# Reshaping an antibody's interface with SurA

The target was the PpiC domain of the chaperone SurA from Saccharophagus degradans.

Target sequence: VNQTRARHILVKTSEILNDAKAEAKLKDIRQQILDGADFAELAKTHSEDIGSRMSGGDLGWATPGTFVPAFEKTMAETKEGEISQPFKSRFGWHIMKVEE

Starting antibody Fv, numbered sequentially along each chain: VH: QVQLVQSGAEVKKPGASVKVSCKAFGYTFTNYLIHWVRQAPGQGLEWVGWINPDDGETNYAQKFQGRVTMTRDTSISTAYMELSRLRSDDTAVYYCARSEVFFVRLDIWGQGTMVTVSS VL: DIQMTQSPSSVSASVGDRVTIACRASESIGSYLNWYQQRPGKAPQLLIYAASNLQSGVPSRFSGSGSGTDFTLTINSLQPEDFATYYCQQYYDEEWTFGGGTKLEIK

Co-folded model of the target and the binder:
């Protein structure tokens, strides 16, 4: 059983920031990262996950089954070093980078 | 040290409400979900729901929808569970327990609060 | 709801024995299963998370295995402090459920 390390950025939905707007915001952040911006710095600026925001979105090391199912699917589908497309959980919308 | 300390035992009559508190020590309260789990005398464990202290979002087990309200006061690192319209079969020990938001395991549990519902 | 069925409901064993406790989910839950130990009069404590990972501080005589619908908790070389009730718990969906428990008693 191998460990995976990942980072994420969370954008919560609300009455004023709906699913479409949250998804669009994350697509823009993702494009900035693809264009050379640092994921960790964008997480500190934009992520609404207070638990990981100041660590650059770092979720730490985990084995399969550690994270909620929405994360695990994206994590399995995202290659090392790549940034996922935006995906939804009950907490809002996310992008994820698989680090190892 | 990391711990959760709950309020004391309660005795209530059917139809009343009870509010149990759970105070967190030794960690950043808003970084973890607080779950409530109950155990009737001689019975197994039953999940009641969780609250995210960061934003107040809740998720209740379907069985308790409409009767349970979970709240928190971040200034004193305390979570609350209120159960209304009590019945005798609500008699149980009520535990609070924490988990990381995205890393689901109940790694720290409170000591439990006995709630007795009797006429 | 995903139903979690534990077997046996109770087991008698001696210090030094190897004990296996089963947990079955009513539908596939991948590895989204935790195990807890509850000693008499105490709050539950986490033993195993994500089917097979030992929580920090849990002795290596405990192990978990399985995925999908069938899961096993194994205790090698039972110690006196292991006489307790054991619960599995799924977190695959948003309606988290526990098994009915397995009481491990001294023979």
């Amino acid at each position: 059983v191998n460990q995976t390390r990942a980072r994420h950025i969370l954008v919560k939905t609300s009455e004023i920031l709906n699913d479409a707007k949250a998804e669009a915001k994350l697509k823009d952040i993702r494009q900035q990262i693809l264009d050379g911006a640092d994921f960790a710095e964008l997480a500190k600026t934009h992520s609404e996950d207070i638990g990981s925001r100041m660590s650059g979105g770092d979720l730490g090391w985990a084995t399969p089954g550690t994270f909620v199912p929405a994360f695990e699917k994206t994590m399995a589908e995202t290659k090392e070093g790549e940034i996922s497309q935006p995906f939804k959980s009950r907490f809002g919308w996310h992008i994820m980078k698989v680090e190892e | 040290q990391v711990q959760l300390v709950q309020s004391g035992a309660e005795v209530k009559k059917p139809g009343a409400s009870v509010k149990v508190s759970c105070k967190a020590f030794g960690y950043t309260f808003t970084n973890y979900l607080i779950h409530w789990v109950r155990q009737a005398p001689g019975q197994g464990l039953e999940w009641v729901g969780w609250i995210n202290p960061d934003d107040g979002e809740t998720n209740y087990a379907q069985k308790f929808q409409g009767r349970v309200t979970m709240t928190r006061d971040t200034s004193i690192s305390t979570a609350y569970m209120e159960l209304s319209r009590l019945r005798s079969d609500d008699t149980a020990v009520y535990y609070c327990a924490r988990s990381e938001v995205f890393f689901v395991r109940l790694d720290i549990w409170g000591q439990g609060t006995m709630v007795t519902v009797s006429s | 709801d995903i139903q979690m069925t534990q077997s046996p409901s109770s087991v008698s064993a001696s210090v030094g024995d190897r004990v296996t406790i089963a947990c079955r989910a009513s539908e596939s839950i991948g590895s989204y299963l935790n195990w807890y130990q509850q000693r008499p009069g105490k709050a539950p404590q986490l033993l195993i998370y994500a089917a097979s990972n030992l929580q920090s501080g849990v002795p290596s005589r405990f192990s978990g295995s399985g995925s999908g619908t069938d899961f096993t908790l194994t205790i090698n070389s039972l110690q006196p402090e292991d006489f307790a009730t054991y619960y599995c718990q799924q977190y695959y969906d948003e309606e988290w459920t526990f098994g009915g428990g397995t009481k491990l008693e001294i023979k």

Every structure and outcome here came from computational prediction, not from an experiment.

## Around the target's Arg90 and Phe91

The first mutant, heavy-chain W50K, replaced a tryptophan that lay against the target's Arg90 and Phe91. We'd expect it to bind far more weakly than the starting antibody, which remained the working design. No reliable pose emerged. Lysine probably gave up a broad packing surface while bringing positive charge close to an arginine.

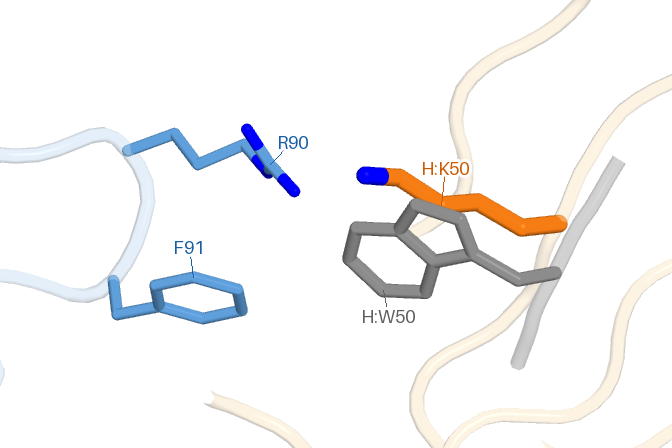
Heavy-chain W50K beside target Arg90 and Phe91, with the old side chain gray, the new one orange and the target's residues blue. The close-ups each come from a single predicted structure, whose polar contacts are dashed; the description keeps to bonds found in a majority of the models.

Light-chain E94D shortened a glutamate that packed against the target's Arg90 and formed a salt bridge with it. This mutant was predicted to be neither stronger nor weaker than the working design and was set aside. Asp94 only grazed Arg90, and heavy-chain Glu57 lost its own bridge there. New packing between heavy-chain Leu33 and target Phe91 may have compensated.

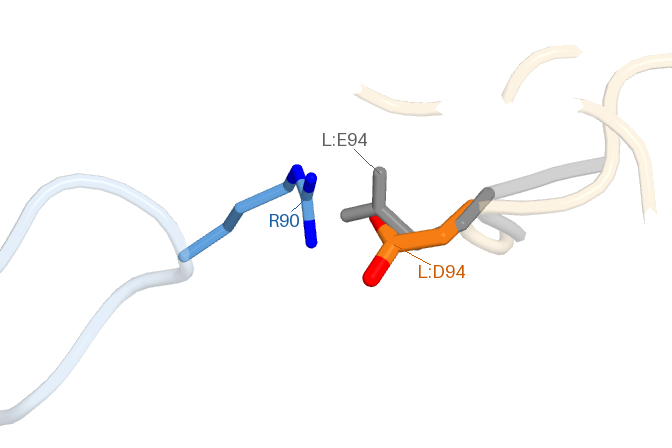
Light-chain E94D beside target Arg90.

Heavy-chain V101W enlarged a valine that touched the target's Phe91. Predicted affinity declined steeply. The antibody could not be placed with confidence, perhaps because the site had no room for tryptophan.

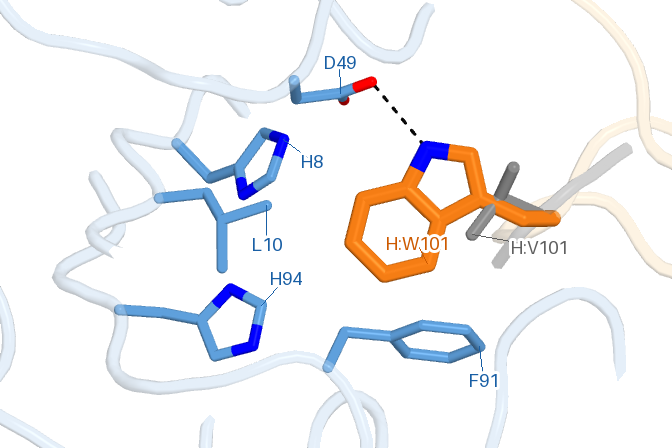
Heavy-chain V101W with target His8, Asp49, Phe91 and His94.

## CDR-L2 and CDR-H3

Light-chain A50Q altered an alanine resting on the target's Gly65. It rendered the antibody a far less potent binder in the prediction. The pose was uncertain, but alanine against glycine allows a close approach that glutamine may have blocked.

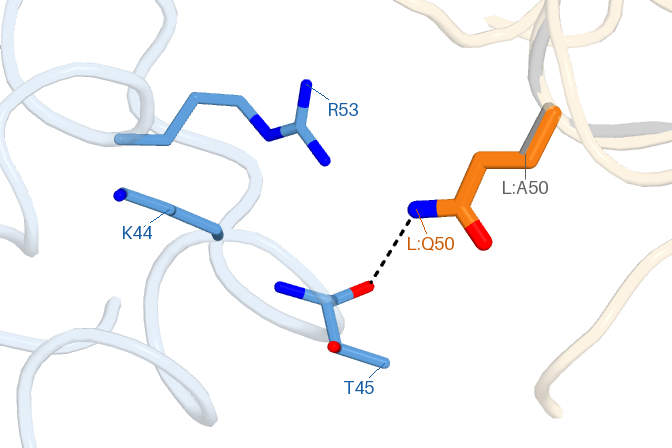
Light-chain A50Q with target Lys44, Thr45 and Arg53, the earlier antibody overlaid on the mutant's pose.

Heavy-chain F102R replaced a ring nestled among the target's His8, Asp49, Phe71, Phe91 and His94, at a position that also shared a backbone hydrogen bond with target Val68. Binding was expected to be much weaker than the working design's. There was no dependable pose to inspect, though burying a charge in this largely aromatic pocket was probably costly.

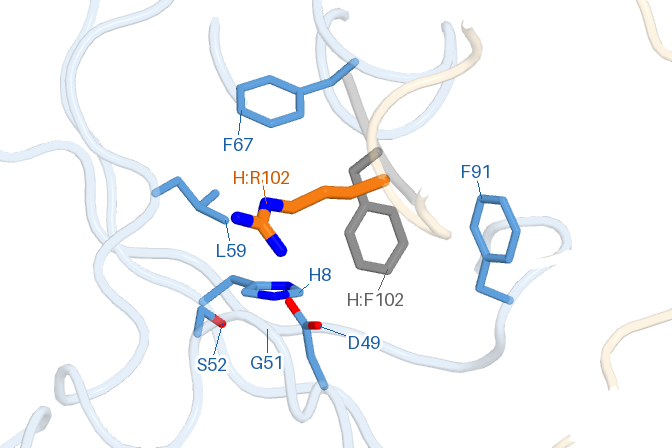
Heavy-chain F102R with target His8, Asp49, Leu59, Phe67 and Phe91.

## CDR-H1 and the target's Ile50

Heavy-chain T30Y put a ring where threonine had only brushed the target's Ile50. Compared with the working design, it was the weaker predicted binder. Tyr30 packed against Ile50, and light-chain Tyr32 gained contact with target Val68, so the contacts did not explain the decline.

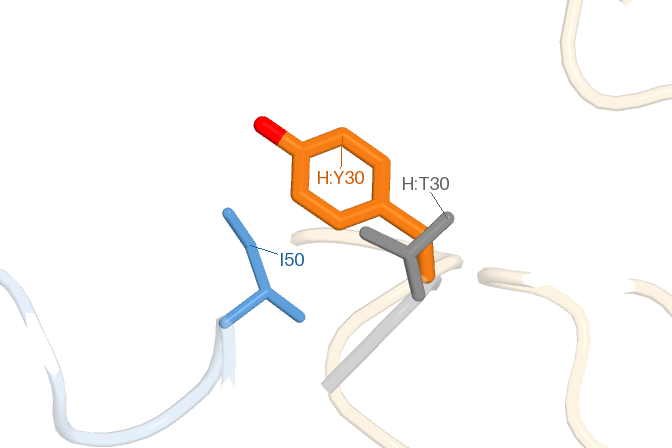
Heavy-chain T30Y beside target Ile50.

Next door, heavy-chain N31Y replaced an asparagine that touched the target's Gly51. Computed affinity improved, and this mutant became the working design. Tyr31 covered both Gly51 and Ile50, suggesting that its ring was well placed to shield a nonpolar patch on this target loop.

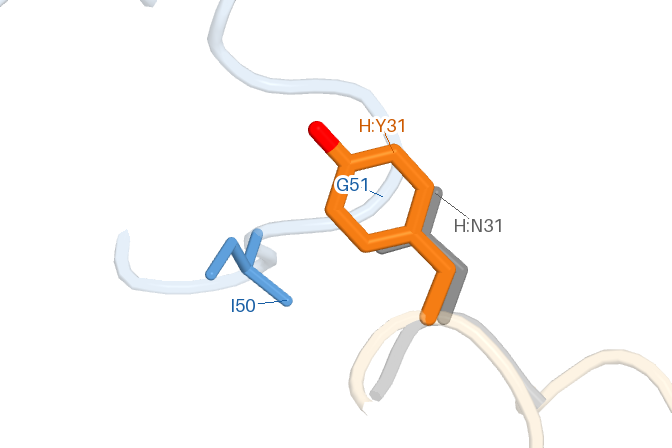
Heavy-chain N31Y beside target Ile50 and Gly51.

Heavy-chain T30W came together with light-chain Y92F, at positions that skimmed the target's Ile50 and Pro69, respectively. The pair left predicted binding about the same, and neither change was kept. Trp30 settled against Ile50 while heavy-chain Asp54 lost that contact, possibly an even trade. Phe92 still hardly reached Pro69.

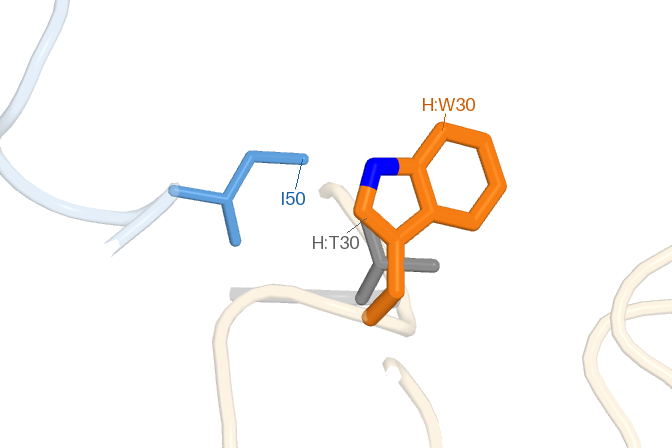
Heavy-chain T30W beside target Ile50.

## Near the target's Pro69 and Arg90

Light-chain Y32N removed a ring lying across the target's Gly65, Pro69 and Glu72. We'd expect binding on par with the working design, which stayed as it was. Asn32 hydrogen-bonded to the Gly65 backbone and light-chain Tyr92 packed against Pro69, which together may have made up for the missing ring.

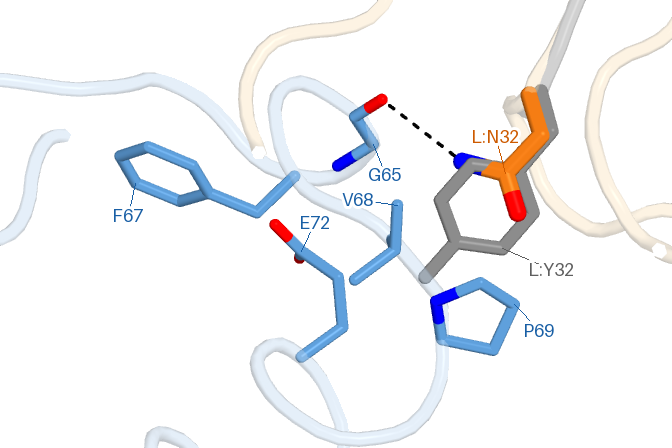
Light-chain Y32N with target Gly65, Pro69 and Glu72.

Light-chain E94Q neutralized the glutamate paired with the target's Arg90. It was modelled as the weaker binder. Gln94 scarcely met the arginine. Since glutamine is about the size of glutamate, the lost charge was the likely cause.

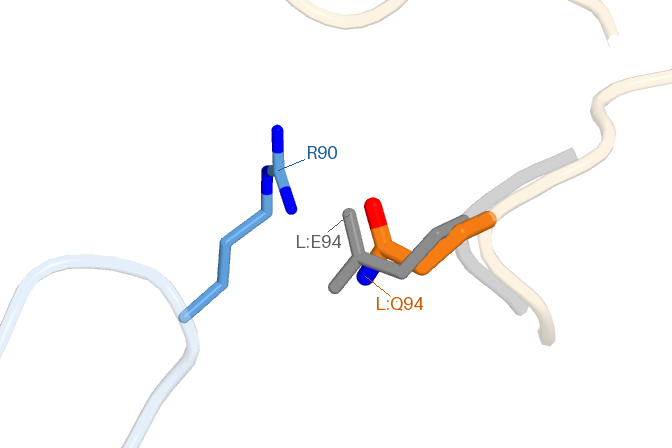
Light-chain E94Q beside target Arg90.

Heavy-chain N59Q lengthened an asparagine that leaned on the target's Arg90. Predicted affinity showed no real departure from the working design, and the change was dropped. Gln59 gained a hydrogen bond to Arg90 while heavy-chain Glu57 lost its salt bridge, so the effects may have cancelled.

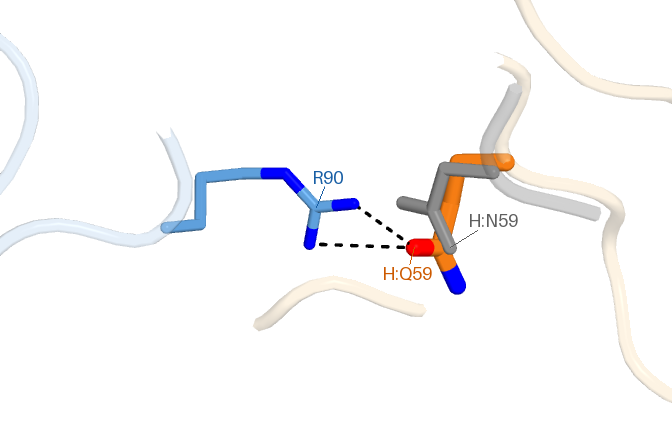
Heavy-chain N59Q beside target Arg90.

Light-chain Y32E put an acid in place of the ring spanning the target's Gly65, Pro69 and Glu72. This made the antibody slightly less potent in computed binding. Glu32 kept only the Pro69 contact, and light-chain Glu94 lost its bridge to target Arg90. Those losses, perhaps with repulsion from Glu72, apparently outweighed new contacts from heavy-chain Leu33 and Val104.

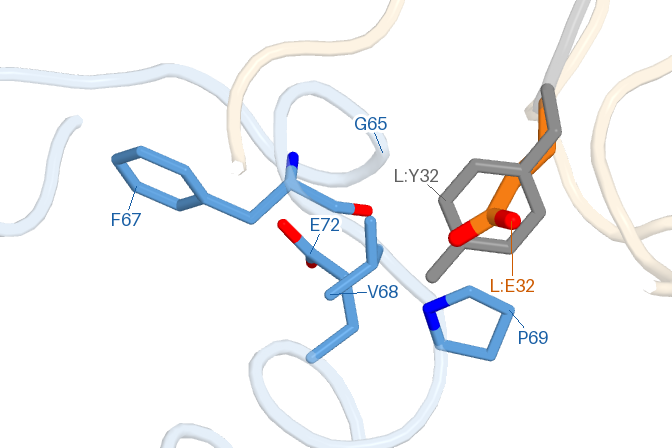
Light-chain Y32E with target Gly65, Pro69 and Glu72.

Heavy-chain E57D trimmed one carbon from another salt-bridge partner of the target's Arg90. Binding was expected to be stronger, and the mutant became the working design. Asp57 made the same bridge, so the contacts alone offered no explanation. A shorter side chain may have lost less freedom on pairing.

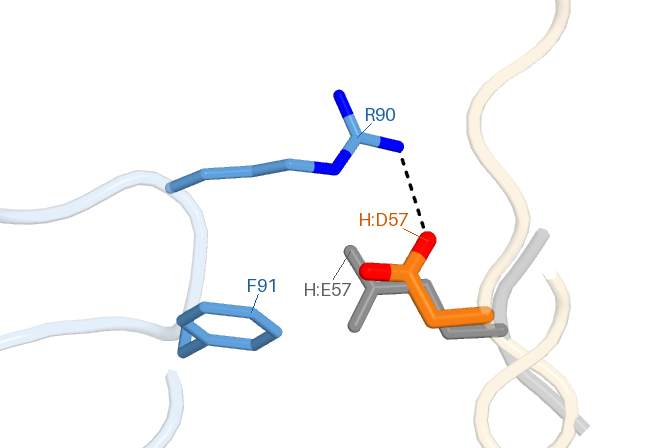
Heavy-chain E57D beside target Arg90 and Phe91.

Light-chain E94D was then tried on this background, again shortening a glutamate bridged to the target's Arg90. This time it was the slightly weaker predicted binder. As before, Asp94 made only glancing contact with the arginine. Aspartate seemed too short for the bridge, and here no new contact appeared elsewhere to offset the loss.

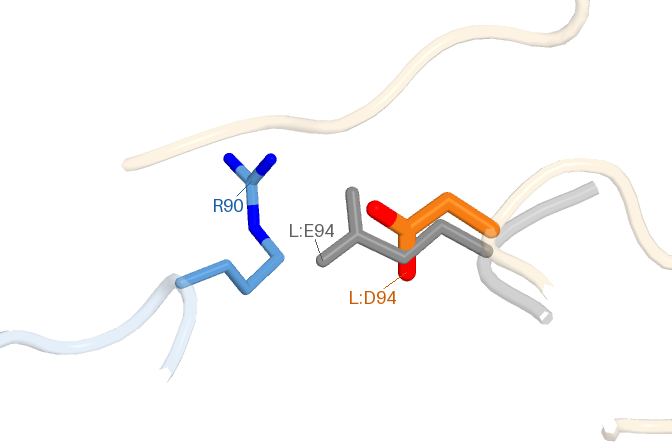
Light-chain E94D beside target Arg90.

## CDR-H3 and CDR-L3

Heavy-chain F103S was combined with light-chain Y91K. Phe103 had rested on the target's Thr66 and Phe67, while Tyr91 had hydrogen-bonded to the backbone of target Gly65. Modelled affinity declined. Both new residues made only faint contact, and light-chain Glu94 lost its bridge to target Arg90. Added contacts from heavy-chain Val104 and light-chain Tyr32 apparently fell short of compensating, but neither change could be blamed alone.

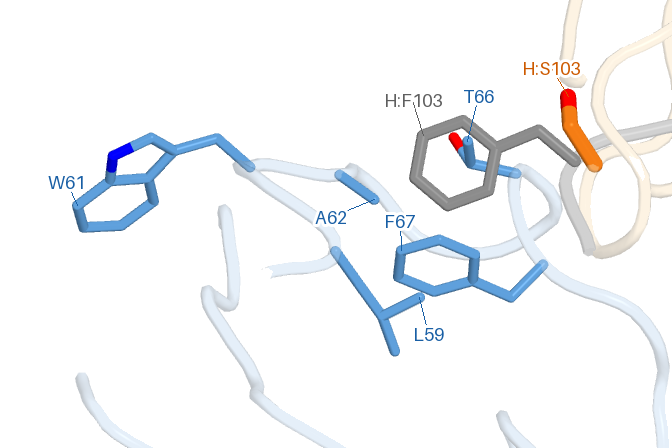
Heavy-chain F103S with target Trp61, Thr66 and Phe67.

Heavy-chain F102Y added a hydroxyl to the ring surrounded by the target's His8, Asp49, Phe71, Phe91 and His94. It rendered predicted binding slightly weaker. Tyr102 retained the old contacts, and light-chain Tyr32 added others with target Phe67 and Val68. The contacts did not account for the dip, though burying the hydroxyl may have carried a small cost.

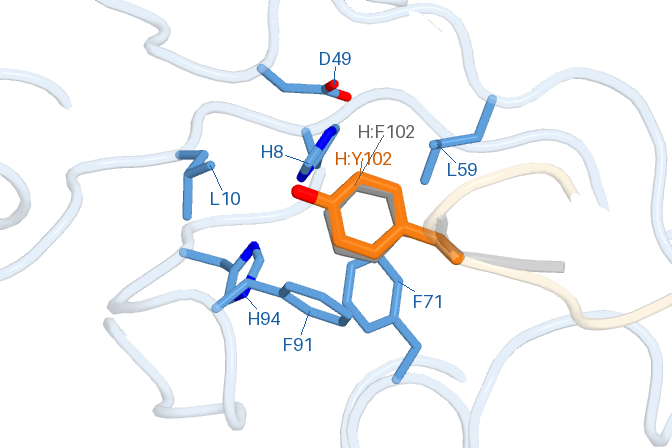
Heavy-chain F102Y with target His8, Asp49, Phe71, Phe91 and His94.

Heavy-chain F103K exchanged the ring on the target's Thr66 and Phe67 for a lysine. We'd expect stronger binding from this mutant, which became the working design. Lys103 touched the same residues. Its long carbon chain probably preserved the packing, but the source of the gain was unclear.

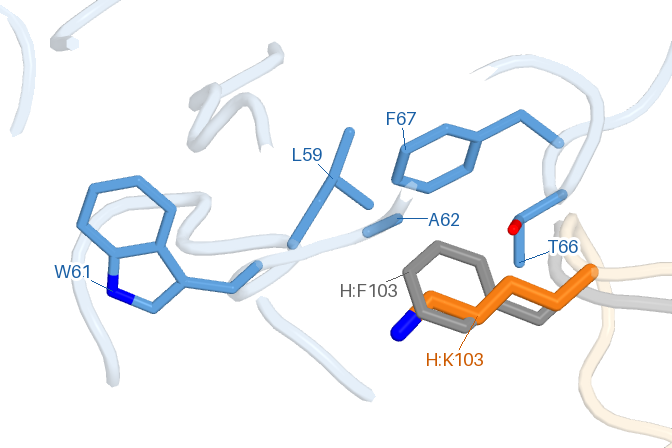
Heavy-chain F103K with target Trp61, Thr66 and Phe67.

Heavy-chain R105H was paired with light-chain Y91T. Arg105 had made no consistent contact with the target, whereas Tyr91 had hydrogen-bonded to the target's Gly65 backbone. This mutant was predicted to be a far stronger binder than the working design, and both changes were kept. His105 and Thr91 only brushed target Thr66 and Pro69, respectively, while light-chain Tyr32 gained a hydrogen bond to the target's Phe67 backbone. That bond had also appeared in mutants with weaker predicted binding, so it was unlikely to be the whole story. Smaller side chains may have let the loops settle better, although the two changes could not be separated.

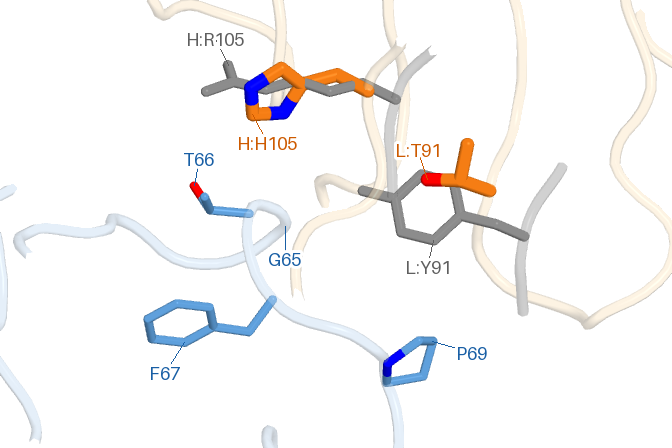
Light-chain Y91T and heavy-chain R105H with target Gly65, Thr66, Phe67 and Pro69.

## The whole interface

That last mutant was the best overall, with far stronger predicted binding than the start. It carried heavy-chain N31Y, E57D, F103K and R105H, plus light-chain Y91T.

Final sequence: VH: QVQLVQSGAEVKKPGASVKVSCKAFGYTFTYYLIHWVRQAPGQGLEWVGWINPDDGDTNYAQKFQGRVTMTRDTSISTAYMELSRLRSDDTAVYYCARSEVFKVHLDIWGQGTMVTVSS VL: DIQMTQSPSSVSASVGDRVTIACRASESIGSYLNWYQQRPGKAPQLLIYAASNLQSGVPSRFSGSGSGTDFTLTINSLQPEDFATYYCQQTYDEEWTFGGGTKLEIK

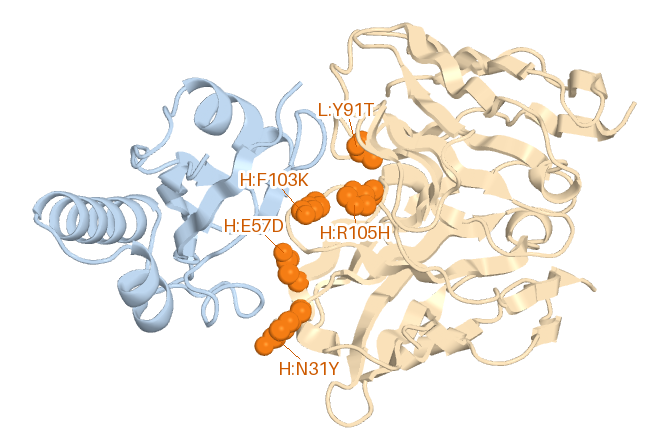
The final complex, with the target pale blue, the antibody pale orange and side chains that differ from the start as orange spheres.

The predictions favored phenylalanine at heavy-chain 102 in the target's aromatic pocket, flanked by a compact valine at 101 and a lysine at 103 lying along target Thr66 and Phe67. Around target Arg90, they favored heavy-chain Trp50 and acids of suitable length: aspartate at heavy-chain 57 and glutamate at light-chain 94. Heavy-chain Asp54 and Asp55 paired with target Lys12, though neither was varied.

Elsewhere, tyrosine at heavy-chain 31 suited the target's Ile50 and Gly51, and a small residue at light-chain 50 suited target Gly65. Light-chain 32 accepted tyrosine or asparagine a little better than glutamate. Heavy-chain His105 and light-chain Thr91 were favored as a pair.

The predictions argued most strongly against positive charge at heavy-chain 50 or 102 and extra bulk at heavy-chain 101 or light-chain 50. They also discouraged neutralizing light-chain Glu94, and showed no benefit from a large ring at heavy-chain 30.